Engineer: The target is a DUF5004 domain-containing protein from a Saprospiraceae bacterium: MLLSCEDDISIPDGALQEQIVDLQGSWKVQQVILNGQDVTPLFDFGDIKLTLQMDQGPSDFQIETGDAPFPILTSGTWKYDDPVYPQSISFLSAQNERSVLLAEAPISGNTTFKISFSLGCEDNTYTYIFEKE

The starting binder is a nanobody: QVQLVESGGGLVQAGGSLRLSCAASGFTFSRRTMRWYRQAPGKEREWVAAITGRRGRIYYADSVKGRFTISRDNAKNTVYLQMNSLKPEDTAVYYCNVPIFLGAMDYEEYWGQGTQVTVSA

How does it sit, with each chain numbered sequentially?

Analyst: CDR3 covers a hydrophobic patch around target P69 and F70. CDR1 reaches target L42 and D67, while CDR2 arginines pair with target D44 and D47. Every structure and outcome here is a model's prediction, with no lab measurement behind it.

Engineer: We begin with F to R at binder position 101, where the ring rests on target D67, A68 and P69. Does that strengthen or weaken the complex?

Analyst: It greatly strengthens the predicted complex. Arginine hydrogen-bonds to target T65 and the backbone of G66 and A68, suggesting this loop rewards hydrogen-bond donors. This becomes the template, the best design so far, on which new substitutions are made.

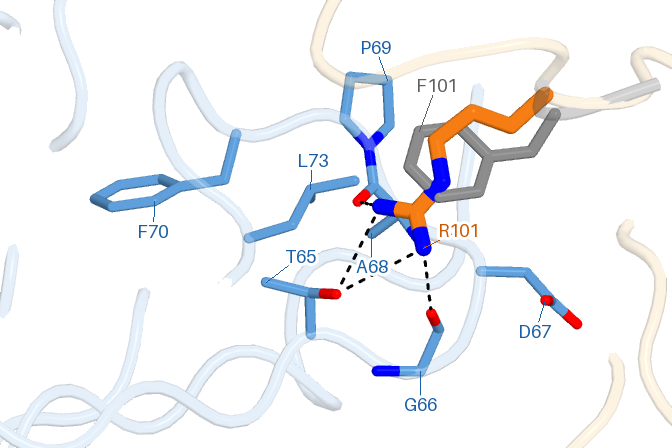
F to R at position 101, old side chain gray and new orange, with target residues including T65, G66 and A68 in blue. Dashes in these pictures mark polar contacts in a single prediction; the text goes by what most predictions agree on, which may be fewer bonds.

Engineer: Binder M105 nestles against target P69, F70, P71, F117, L119 and Y126. Is binding gained or reduced with M to W at position 105?

Analyst: Sharply reduced, in the prediction. Tryptophan reaches target Y128 but leaves P71, and binder A104 loses its backbone hydrogen bond to target F70. The bulky ring probably displaces the loop.

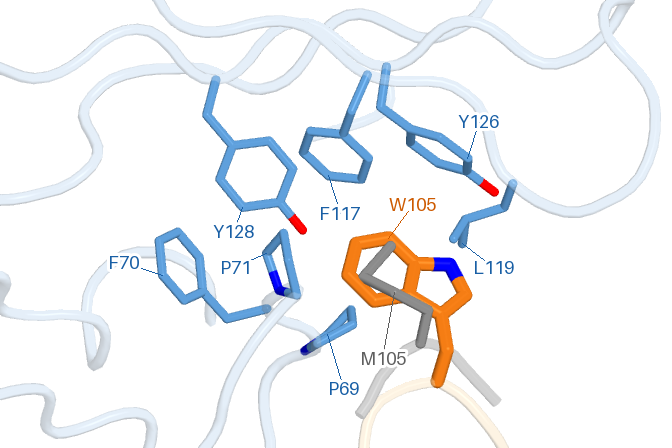
M to W at position 105, among target F70, P71 and Y128.

Engineer: Next come T to V at position 33, which touches target F43 and bonds to D44's backbone, and T to S at position 52, which lies against target D44. Is binding better or worse than the template's?

Analyst: Better, as modelled, and both are kept. Valine meets target L42, F43 and D44, serine only grazes D44, and binder G53 gains a backbone hydrogen bond to that aspartate. Valine may suit its hydrophobic neighbours, but neither substitution is tested alone.

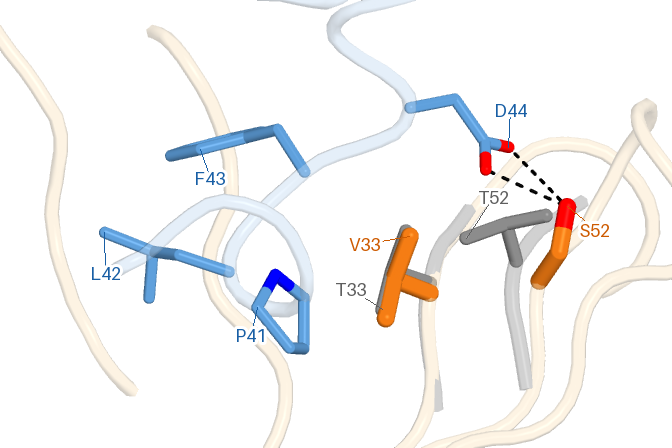
T to V at position 33 and T to S at position 52, beside target L42, F43 and D44.

Engineer: Binder Y107 leans on target L42 and F43. Would Y to L at position 107 be a step backward?

Analyst: Yes, predicted binding worsens. Leucine keeps target F43 and trades L42 for P69, while binder W47 loses target P41. An aromatic ring may fill this space better.

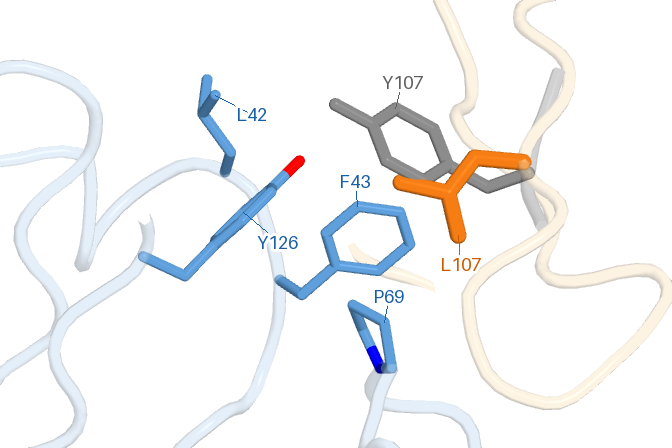
Y to L at position 107, near target L42, F43 and P69.

Engineer: This round combines R to M at position 54, P to Y at 99 and R to I at 101. The originals respectively pair with target D47 and D67, touch L42 and F43, and bond to the T65 loop. Is the complex stronger or weaker?

Analyst: Far weaker, by prediction. Binder Y99 keeps the same neighbours, but M54 loses the salt bridges and I101 the hydrogen bonds. Those polar losses are plausible causes, though their shares are unknown.

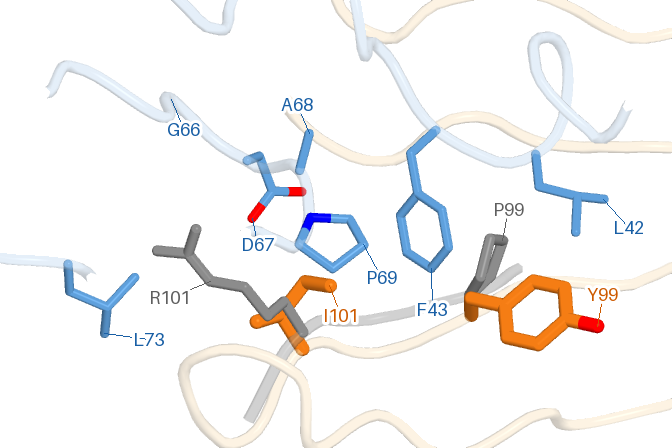
R to I at position 101 and P to Y at position 99, with target L42, F43 and D67.

Engineer: Now G to L at position 53, R to V at 55 and Y to E at 59. The glycine's backbone bonds to target D44, the arginine contacts target D44, G46 and D47 near K28, and the tyrosine touches target P41. Is binding gained or reduced?

Analyst: Predicted binding is gained, and all three enter the template. Binder L53 has no stable contact, V55 brushes target D44, and binder E59 stays on target P41. Binder R57 now bonds to the backbone of target P41 and F43. That may help, as may removing a positive charge near target K28.

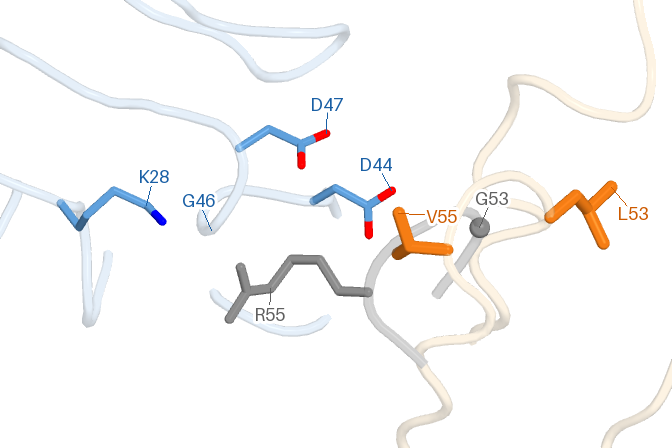
R to V at position 55 and G to L at position 53, with target K28, D44 and D47.

Engineer: Take R to I at position 35, which bonds to target L42's backbone, with M to F at position 105, in the hydrophobic patch. Does that leave binding better or worse?

Analyst: Much worse, as computed. Isoleucine touches target L42 without the hydrogen bond, while phenylalanine keeps methionine's partners and adds target Y128. The lost bond or the rigid ring could be responsible.

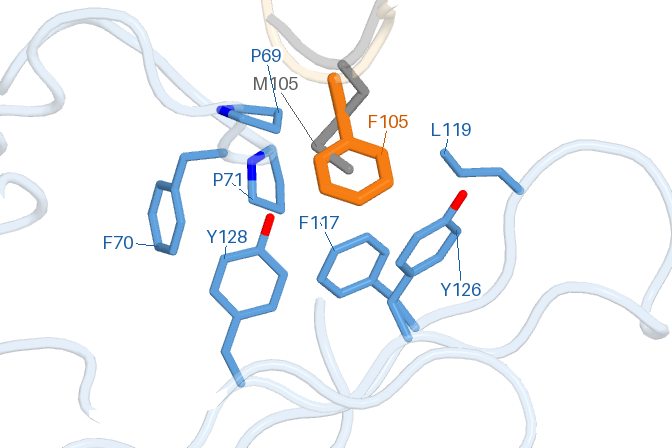
M to F at position 105, among target F70, F117 and Y128.

Engineer: Binder Y107 now touches target F43 and P69 and bonds to D67's backbone. Would Y to F at position 107 set the binder back?

Analyst: No, the prediction is more like standing still, so the template stays. Phenylalanine loses the bond but contacts target F43, D67, A68 and P69, suggesting the ring matters more than the hydroxyl.

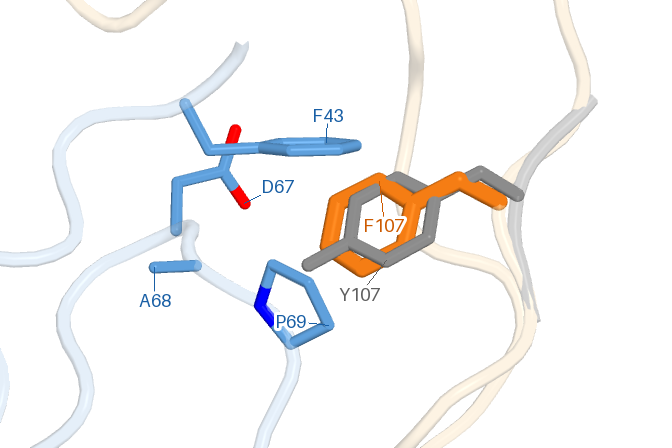
Y to F at position 107, beside target F43, D67 and P69.

Engineer: Pair that same Y to F at position 107 with E to Y at position 59, which rests on target P41. Does this strengthen or weaken the complex?

Analyst: It weakens the modelled complex. Tyrosine still touches target P41, but binder R57 gives up its bonds to the target backbone and pairs with target D47. Since binder F107 alone changes little, glutamate seems useful at 59, perhaps by positioning R57.

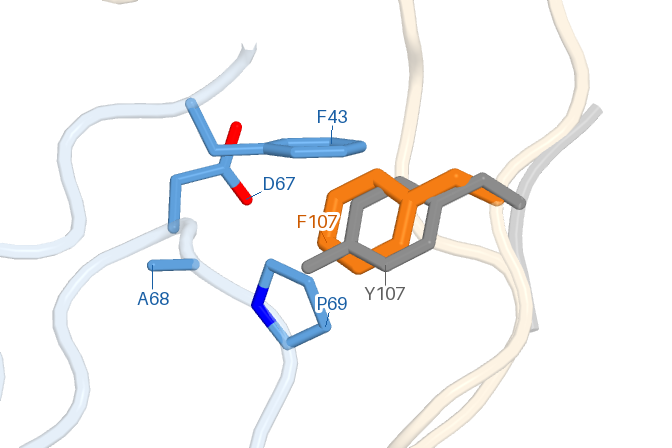
Y to F at position 107, with target F43, A68 and P69.

Engineer: Consider A to L at position 104, M to S at 105 and Y to R at 107. The alanine bonds to target F70's backbone, the methionine fills the hydrophobic patch, and the tyrosine covers target F43 and P69. Is binding gained or reduced?

Analyst: Greatly reduced, the model predicts, and there is no reliable pose to read contacts from. Putting polar side chains against the hydrophobic surface is a likely cause.

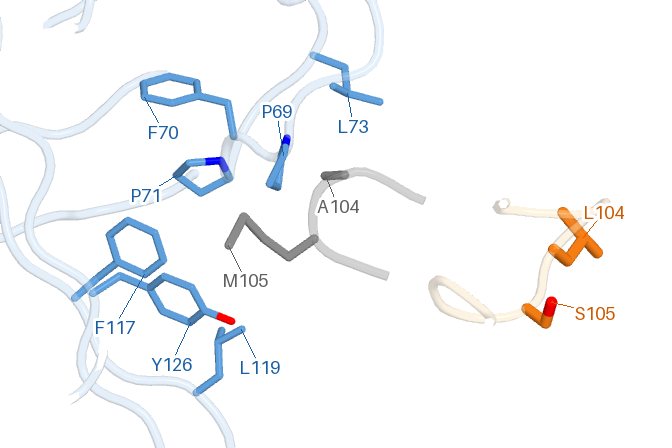
M to S at position 105 and A to L at position 104, laid onto the template's pose near target F70, P71 and L73.

Engineer: Next are S to P at position 52, R to S at 54 and R to H at 101. The originals bond to target D44, D47 and the T65 loop, respectively. Better or worse than the template?

Analyst: Far worse in the prediction, with the binder's placement uncertain. Disturbing three polar anchors together may be too much.

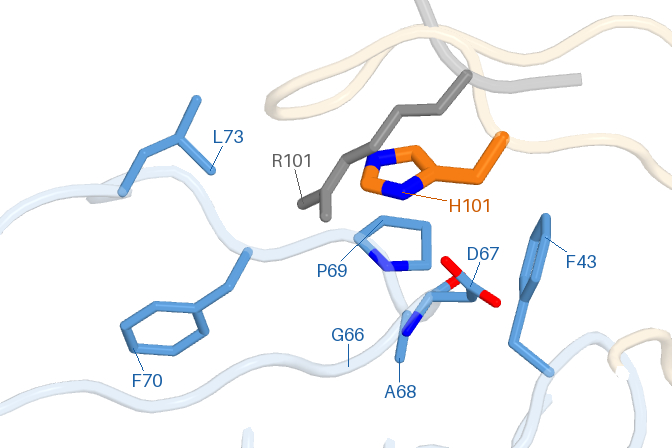
R to H at position 101, near target G66, D67 and A68.

Engineer: Would S to T at position 52, the partner of target D44, plus P to T at position 99, which touches target F43, be a step backward?

Analyst: Yes, a large predicted one, and no dependable pose emerges. The starting design accommodates threonine at 52, so suspicion falls on losing the proline, which may shape CDR3.

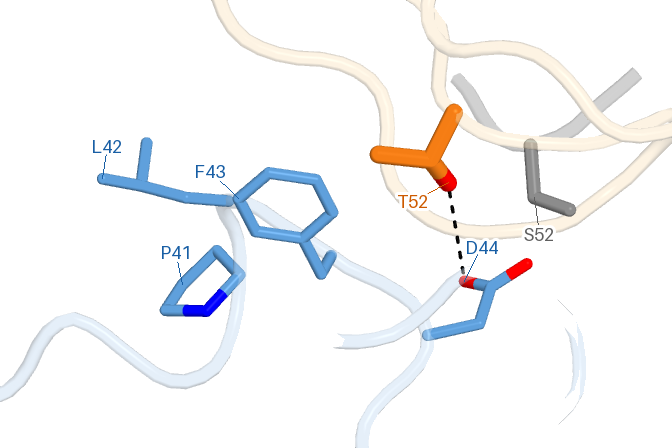
S to T at position 52, near target F43 and D44.

Engineer: What about R to K at position 101, which bonds to the target's T65 loop, with M to F at position 105, in the hydrophobic patch? Stronger or weaker?

Analyst: Much weaker, as modelled. Lysine keeps the bonds to target T65 and A68 but misses G66, and phenylalanine again adds target Y128. These modest contact changes don't readily explain so large a drop.

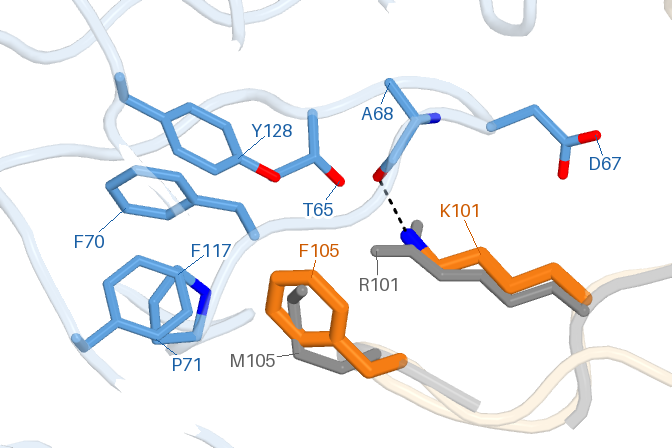
M to F at position 105 and R to K at position 101, with target T65, A68 and Y128.

Engineer: This round has A to P at position 50, which grazes target P41, S to N at 52, which bonds to target D44, and Y to F at 107, over target F43 and P69. Is binding gained or reduced?

Analyst: Predicted binding falls steeply. Proline touches target P41, asparagine still bonds to D44, and phenylalanine keeps F43 and P69, so contacts offer little explanation. Proline might strain the binder's backbone.

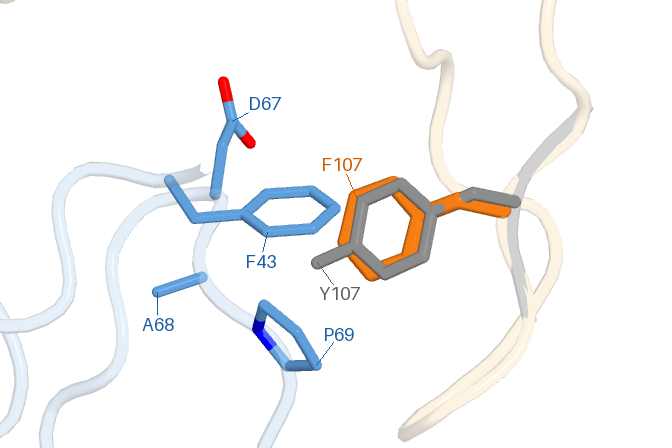
Y to F at position 107, alongside target F43, D67 and P69.

Engineer: Binder V55 only brushes target D44. Tell me whether V to K at position 55 leaves binding better or worse.

Analyst: Neither; computed binding looks about equal, and valine stays. Lysine contacts target D44 and forms a salt bridge with D47, perhaps redundant with the one from binder R54.

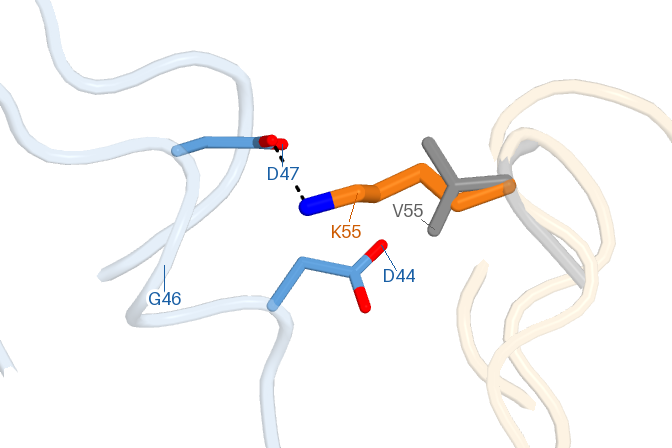
V to K at position 55, beside target D44, G46 and D47.

Engineer: Would V to F at position 33, against target F43, with R to K at position 35, which touches and bonds to target L42, be a setback?

Analyst: Yes, predicted binding worsens greatly. Phenylalanine spans target P41 through D44, while lysine keeps the backbone bond to L42 but loses the packing. Crowding or that lost packing could explain it.

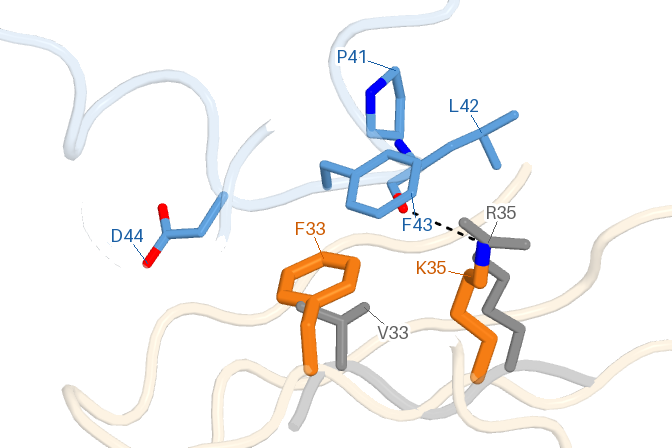
V to F at position 33 and R to K at position 35, with target P41 through D44.

Engineer: Binder R31 hardly reaches target D67. Does R to Y at position 31 strengthen or weaken the complex?

Analyst: Neither, by prediction, so arginine stays. Tyrosine settles against target D67, but the position seems peripheral.

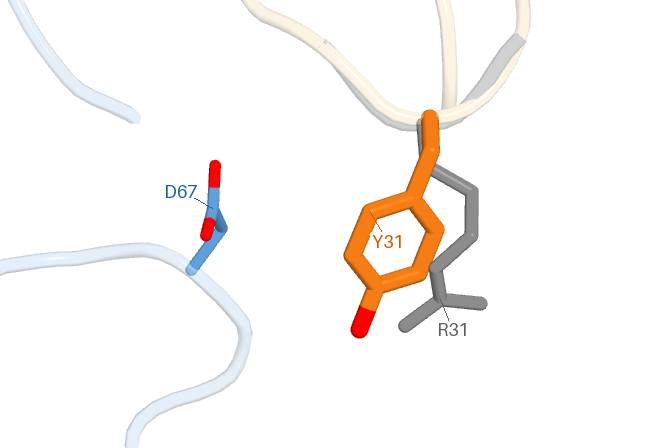
R to Y at position 31, beside target D67.

Engineer: Which design comes out best overall?

Analyst: The template from round six, predicted to bind far better than the start. It carries V33, S52, L53, V55, E59 and R101: QVQLVESGGGLVQAGGSLRLSCAASGFTFSRRVMRWYRQAPGKEREWVAAISLRVGRIEYADSVKGRFTISRDNAKNTVYLQMNSLKPEDTAVYYCNVPIRLGAMDYEEYWGQGTQVTVSA

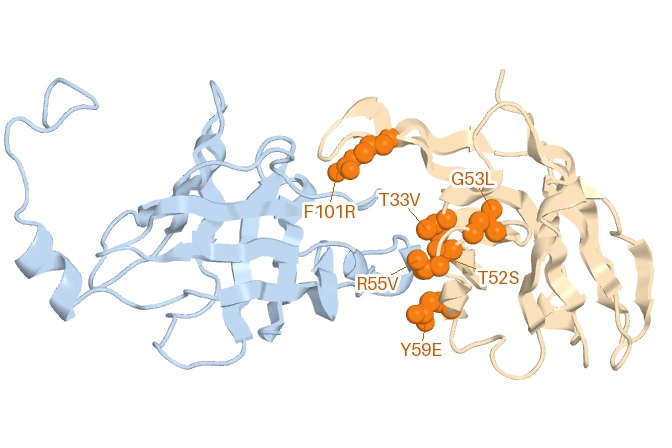
The final complex, target pale blue and binder pale orange, with side chains that differ from the start as orange spheres.

Engineer: What does this target want from a binder?

Analyst: In CDR3, the predictions favor arginine at 101 to hydrogen-bond with the target's T65 loop, flexible methionine at 105 in the hydrophobic patch, and an aromatic ring at 107. They also favor keeping binder P99 against target F43 and binder A104's backbone bond to target F70.

Elsewhere the evidence comes mostly from combined substitutions. It favors compact valine at 33, arginine at 35 for target L42, serine at 52 for target D44, arginine at 54 for target D47, and glutamate at 59 alongside binder R57. It argues against rings at 105, bulk at 33, proline at 50 or 52, and stripping out the polar anchors. Extra contacts alone, as at 31 and 55, bring no predicted gain.